The surface this antibody Fv covers is a patch of strands and loops on a DUF6894 domain-containing protein from Devosia. It mixes aromatic and charged side chains with a loop bearing glutamates and glycines.

Target sequence: MPRYFFHVRDGQYLPDLSGTLCESDEQARAQAISAASEMIVQLGARFFDLRGWQMRVEEEGGRPLFTLYFSGLIVAAE

Starting design: VH: QVQLVQSGAEVKKPGASVKVSCKASGYTFTSYGISWVRQAPGQGLEWMGVIYRGGITTYAQKLQGRVTMTTDTSTSTAYMELRSLRSDDTAVYYCARTGHEREIVWGQGTTVTVSS VL: DIQMTQSPSSLSASVGDRVTITCRASEDIGFFLSWYQQKPGKAPKLLIYAAKILQTGVPSRFSGSGSGTDFTLTISSLQPEDFATYYCQQRDNGYTFGQGTKLEIK

Backbone model:
Amino acid sequence: MPRYFFHVRDGQYLPDLSGTLCESDEQARAQAISAASEMIVQLGARFFDLRGWQMRVEEEGGRPLFTLYFSGLIVAAE
Amino acid sequence: QVQLVQSGAEVKKPGASVKVSCKASGYTFTSYGISWVRQAPGQGLEWMGVIYRGGITTYAQKLQGRVTMTTDTSTSTAYMELRSLRSDDTAVYYCARTGHEREIVWGQGTTVTVSS
Amino acid sequence: DIQMTQSPSSLSASVGDRVTITCRASEDIGFFLSWYQQKPGKAPKLLIYAAKILQTGVPSRFSGSGSGTDFTLTISSLQPEDFATYYCQQRDNGYTFGQGTKLEIK
Repeated sequence: MPRYFFHVRDGQYLPDLSGTLCESDEQARAQAISAASEMIVQLGARFFDLRGWQMRVEEEGGRPLFTLYFSGLIVAAE
Repeated sequence: QVQLVQSGAEVKKPGASVKVSCKASGYTFTSYGISWVRQAPGQGLEWMGVIYRGGITTYAQKLQGRVTMTTDTSTSTAYMELRSLRSDDTAVYYCARTGHEREIVWGQGTTVTVSS
Repeated sequence: DIQMTQSPSSLSASVGDRVTITCRASEDIGFFLSWYQQKPGKAPKLLIYAAKILQTGVPSRFSGSGSGTDFTLTISSLQPEDFATYYCQQRDNGYTFGQGTKLEIK
């Protein structure tokens, strides 16, 4: 069962040193969405203080899979 | 002990091909990729490409079309073949076990000399 | 391919000096950068991975810093055995190297 690493950038780089076992690349994509959602919920409104949020996923053998990007833009009031 | 042992030195003519082998031991071969790096005399390190788990490859743009990387899981051996050799392909060729963060284990290097 | 530019290309220093080598990536590579030491006739030796994590067995006088596009390798008190060529390597997309920095000990 391959191990996947979910590295986060939320204003600073947070490497995933432990990784997570997933049955497939497809399961890793689902895990990434689930983990990102939980982390963004925990940020709450502070999410808008970031200059973007991203998660890069790679498998243990070194192959990169994808990067998730999340951002929000507050429209300025006059 | 994790070890990568490469095939011996080669002397080739321009236009020929070379195939360098890299035999792995001391770890689960199918769990990690193999990266290939060369170094021309007196020059810096040049990344050539990588073969990941499952045989998925990525090659340096400069070498695309001339290089093929393969593995034989039954013998725990990686191969790098460079075709249409030129004199500026003269170099020491290294294999290295790659992972998600780093390459700790390197082969001893294989000298390939291309001369007319 | 991501280009890696090292500075300086060569450097002379004395034992005990603090030495700094820089590496710039052509695009944001996050923290996916390694530093290698290579002595003549030998394969490269990993010093630093993930920009700032010291590889096991590497002396603590070596340190790494930076993220994004700008990275630094520092040797806090140069020793005679540190004569070598140093390479940065990005690992974000492909595994391309900088051109190297040759460190000569006076």

All structures and binding effects here are predicted by computation, not measured in a laboratory. Binder residues carry H: for the heavy chain or L: for the light chain, target residues have no prefix, and numbering is sequential along each chain.

## Candidate 1: H:G99Q

H:G99, in CDR-H3, only grazes E60, G61 and G62. Does H:G99Q reduce predicted affinity for the target?

Prediction: No, it leaves it about as it is. Glutamine also just grazes the loop. H:Y32 gains contacts with E60 and G61, but we keep the starting design.

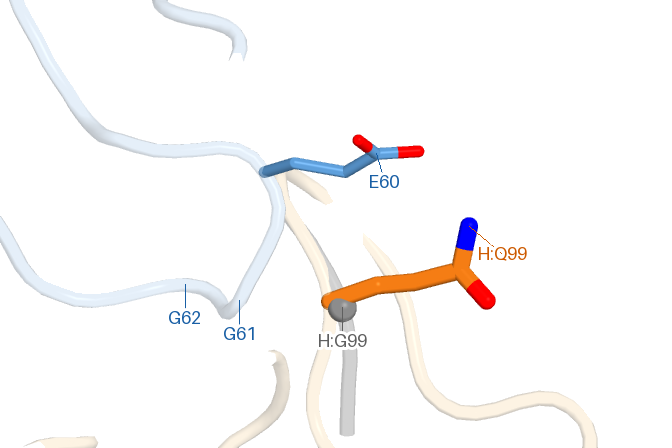
H:G99Q, with the old side chain in gray, the new one in orange, and target residues E60, G61 and G62 in blue. In every panel, a dashed line is a polar contact in that particular model; the text counts only contacts that most of the models share.

## Candidate 2: H:H100K

Next door, H:H100 rests against F5 and E58. Would we expect H:H100K to bind better or worse than the starting design?

Prediction: Far worse. No reliable pose emerges, so contacts cannot tell us why, but a nearby glutamate is evidently no guarantee that lysine will suit.

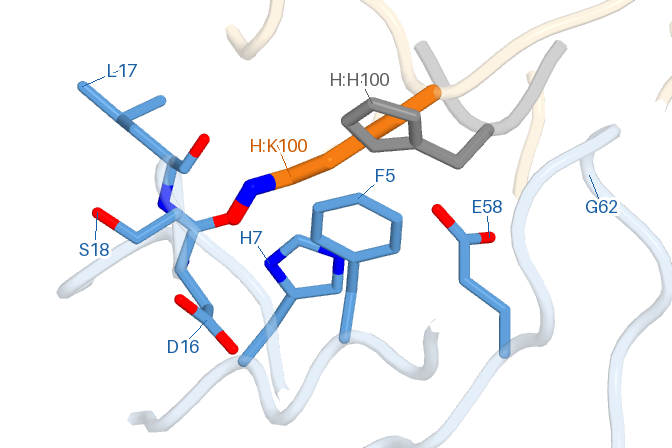
H:H100K, shown with target residues including F5, H7 and E58.

## Candidate 3: L:F31L

In CDR-L1, L:F31 lies against H7, Y13 and P15. Does L:F31L impair modelled binding?

Prediction: Yes, binding is impaired. The new pose is uncertain, though a flat aromatic ring plausibly fits these three ring-bearing residues better than branched leucine does.

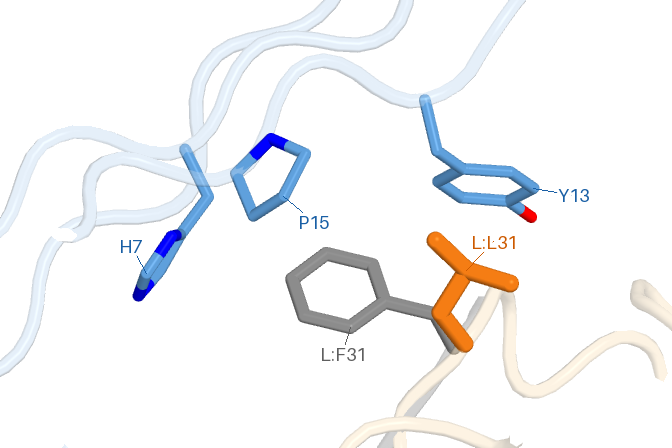
L:F31L with target H7, Y13 and P15.

## Candidate 4: H:S31T

H:S31, in CDR-H1, brushes E60 and G61. Does H:S31T lower computed affinity?

Prediction: No, it raises it, giving a new best design so far. Threonine packs against E60, and H:Y32 settles onto E60 and G61. The added methyl group may tighten the fit, since similar H:Y32 contacts bring no gain in candidate 1.

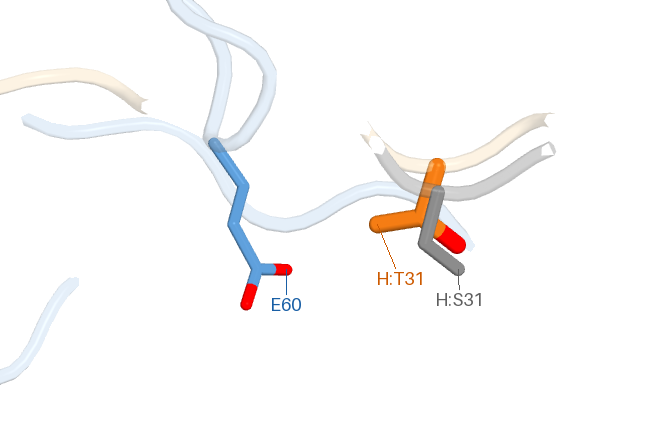
H:S31T beside target E60.

## Candidate 5: H:H100V

H:H100 now touches F5, E58 and E60, and shares a backbone hydrogen bond with E60. Should H:H100V be expected to bind better or worse than the best design so far?

Prediction: Worse. Valine keeps the packing but loses the hydrogen bond, and H:E101 comes close to the like-charged E58. Branching so near the backbone may disturb the loop.

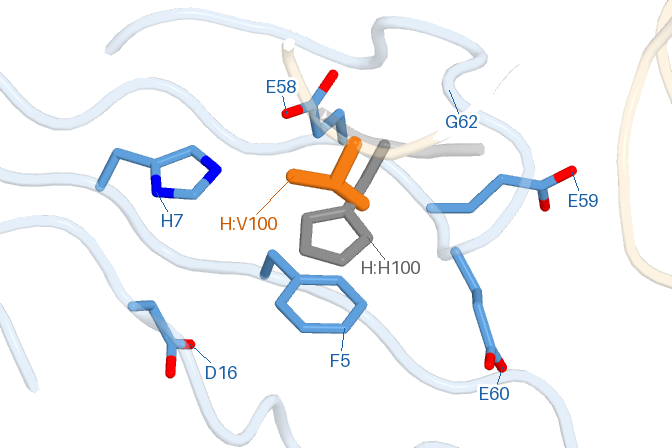
H:H100V among target residues including F5, E58 and E60.

## Candidate 6: H:R102G + L:D92F + L:N93D

In CDR-L3, L:D92 holds R56 through a salt bridge and a backbone hydrogen bond. Its neighbor L:N93 and CDR-H3's H:R102 make no lasting target contact. Does H:R102G + L:D92F + L:N93D impair predicted binding?

Prediction: No, it improves binding, and all three swaps carry forward. L:F92 keeps the hydrogen bond and trades the salt bridge for packing against R56, while the other two positions still lack steady contacts. L:A50 and L:K52 reach Y13, L:I53 meets L17, and H:H100 stops packing against E60. Aromatic rings often pair well with arginine, but we cannot credit any single swap.

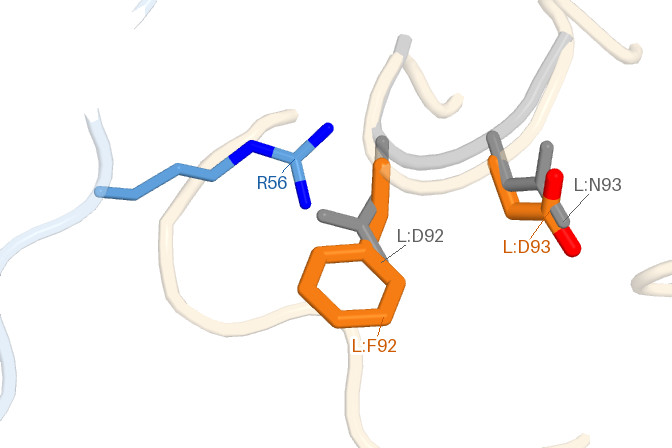
L:D92F + L:N93D with target R56.

## Candidate 7: H:G33Q

H:G33, in CDR-H1, hydrogen-bonds to G61, backbone to backbone. Does H:G33Q reduce modelled affinity?

Prediction: Yes, it reduces it greatly. Without a dependable pose, we can only infer that backbones this close leave little room for glutamine.

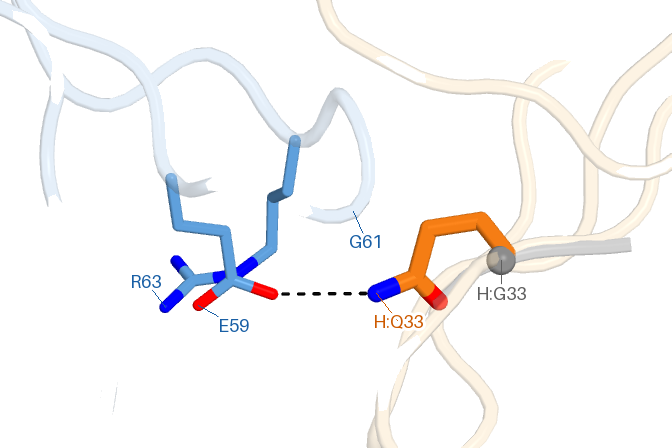
H:G33Q with target E59, G61 and R63.

## Candidate 8: H:T98Q + H:G99H + L:Y95H

In CDR-H3, H:T98 skims G61 and H:G99 skims E60 through G62. CDR-L3's L:Y95 hydrogen-bonds to the backbone of G62. Would H:T98Q + H:G99H + L:Y95H be predicted to bind better or worse?

Prediction: Worse than the best design so far. H:Q98 packs against G62, H:H99 still only skims the loop, and L:H95 has no steady contact. Packing appears elsewhere at E60, L14 and Y13, but H:G33 loses its bond to G61, and L:A50 and L:K52 release Y13. The lost hydrogen bonds may outweigh the gains, though no swap is isolated.

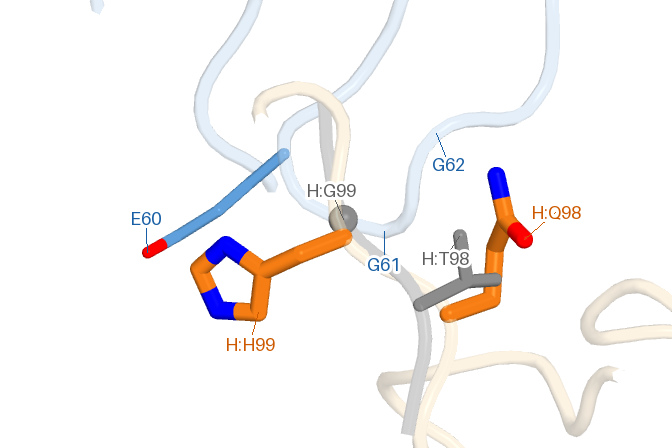
H:T98Q + H:G99H with target E60, G61 and G62.

## Candidate 9: H:Y52A

H:Y52, in CDR-H2, spreads across G62, R63 and P64. Does H:Y52A impair computed binding?

Prediction: Yes, severely. Alanine reaches only R63, which suggests that the broad ring is needed to cover this stretch of loop.

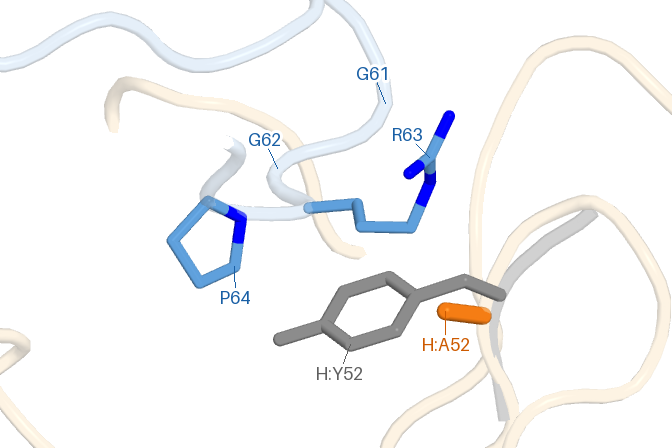
H:Y52A with target G61, G62, R63 and P64.

## Candidate 10: H:G99E

Return to H:G99, at the fringe of E60, G61 and G62. Does H:G99E reduce predicted affinity?

Prediction: No, it leaves it much the same, so glycine stays. Glutamate hardly engages the loop, which may be why its charge costs so little near E60.

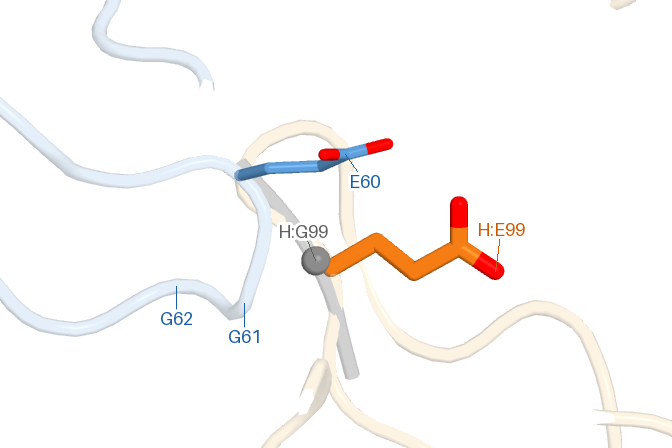
H:G99E with target E60, G61 and G62.

## Candidate 11: L:F92W

L:F92 leans on R56 and makes a backbone hydrogen bond to it. Would you expect L:F92W to bind better or worse?

Prediction: Better, and it becomes the best design so far. Tryptophan makes the same contacts, so these alone do not explain the gain. Its larger ring system may cover more of the arginine.

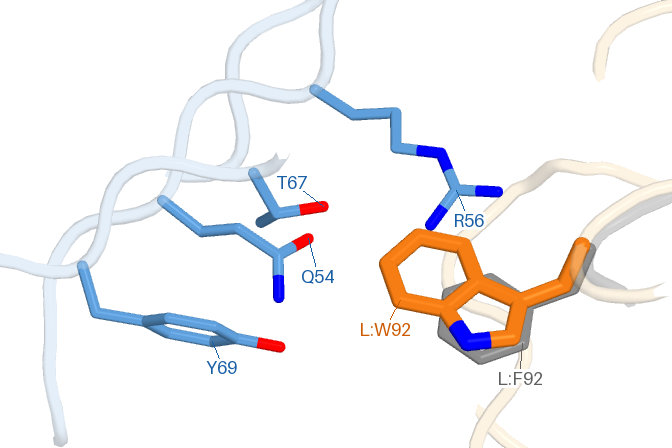
L:F92W with target Q54, R56, T67 and Y69.

## Candidate 12: H:H100V + L:G30E + L:W92F

H:H100 touches F5 and E58 and bonds to the backbone of E60. CDR-L1's L:G30 grazes R9 and Y13, and L:W92 holds R56. Does H:H100V + L:G30E + L:W92F impair modelled binding?

Prediction: Yes, it does. Yet L:E30 gains a salt bridge to R9 and packing with Y13, L:D28 hydrogen-bonds to Y13, and L:F92 retains the R56 contacts. Valine keeps the backbone bond this time and adds packing with E60. Contacts thus fail to explain the loss, but valine and phenylalanine are each the poorer choice in single-swap comparisons, so L:G30E need not be at fault.

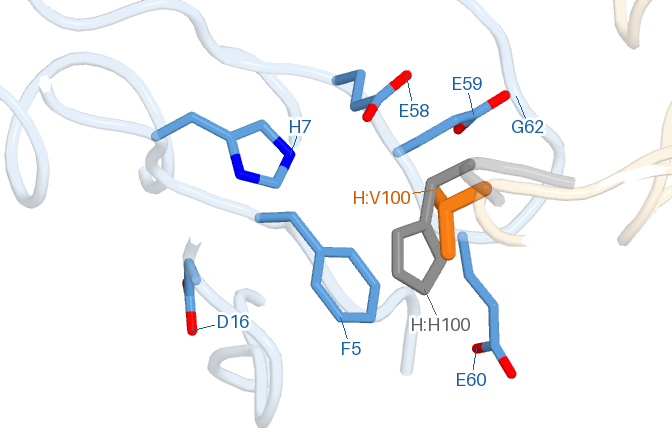
H:H100V with target residues including F5, E58 and E60.

## Candidate 13: L:R91I

L:R91, in CDR-L3, has only a glancing contact with R56. Does L:R91I reduce computed affinity?

Prediction: Yes, sharply. Isoleucine makes no steady target contact, but so small a change hardly explains the drop. Perhaps the arginine supports the binder's own loops.

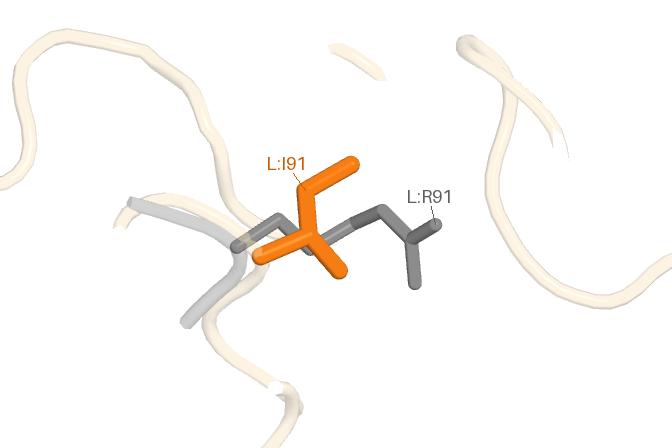
L:R91I, with no target residue near enough to draw.

## Candidate 14: H:H100A

Consider H:H100 again, against F5 and E58 and backbone-bonded to E60. Is H:H100A expected to bind better or worse than the best design so far?

Prediction: Neither; about the same, and histidine stays. Alanine preserves all these contacts. The ring therefore seems dispensable, and the trouble with lysine and valine may lie in their charge or shape.

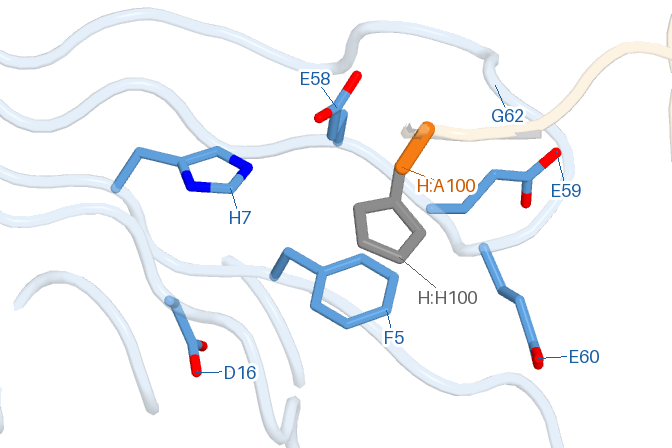
H:H100A with target residues including F5, E58 and E60.

## Candidate 15: H:I104D

H:I104, in CDR-H3, has no persistent contact with the target. Does H:I104D impair predicted binding?

Prediction: No; binding is left about as it is, and the swap is not kept. Aspartate likewise stays out of the interface, which may explain the tolerance, although H:Y32 releases E60 and G61 while H:T31 picks up packing with E60.

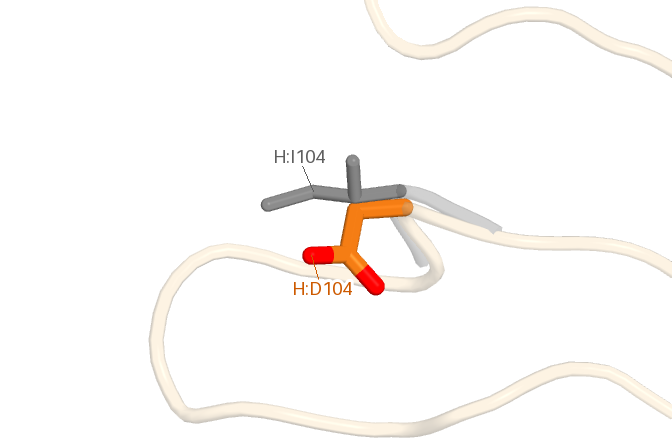
H:I104D, with no target residue within drawing range.

## What the target asks of a binder

The overall best is candidate 11, carrying H:S31T + H:R102G + L:D92W + L:N93D. It is predicted to bind far better than the starting design, with a confidently modelled interface.

Final design: VH: QVQLVQSGAEVKKPGASVKVSCKASGYTFTTYGISWVRQAPGQGLEWMGVIYRGGITTYAQKLQGRVTMTTDTSTSTAYMELRSLRSDDTAVYYCARTGHEGEIVWGQGTTVTVSS VL: DIQMTQSPSSLSASVGDRVTITCRASEDIGFFLSWYQQKPGKAPKLLIYAAKILQTGVPSRFSGSGSGTDFTLTISSLQPEDFATYYCQQRWDGYTFGQGTKLEIK

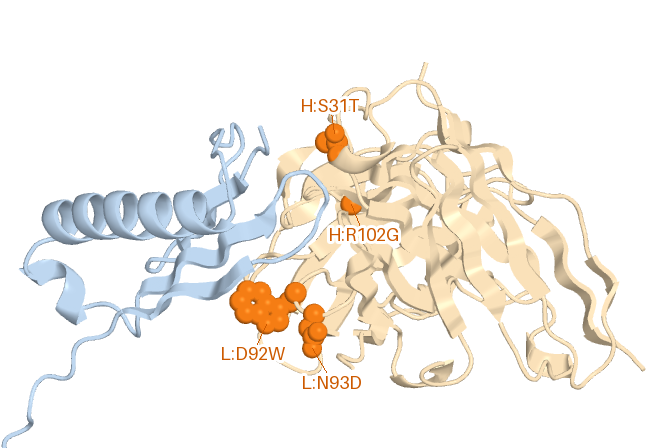
The whole final complex, with the target in pale blue, the binder in pale orange, and side chains that differ from the start as orange spheres.

Along the target loop from E60 to P64, the predictions favor a close fit: threonine at H:31, glycine at H:33 for the backbone bond, and a broad tyrosine at H:52. H:Y32 and L:Y95 add hydrogen bonds there. Beside F5 and E58, H:100 accepts histidine or alanine.

On the light chain, they favor aromatic rings: phenylalanine at L:31 against H7, Y13 and P15, and tryptophan at L:92 against R56. L:F32, L:I53 and the salt bridges from L:D28 to R9 and H:R53 to E59 complete the modelled interface, though no swap tests them.

The predictions argue against shrinking the rings at H:52, L:31 or L:92, placing glutamine at H:33, or putting lysine or valine at H:100. Single swaps at H:99 and H:104 make little difference, but sparse contact does not always mean freedom to change, as the predictions strongly favor keeping L:R91.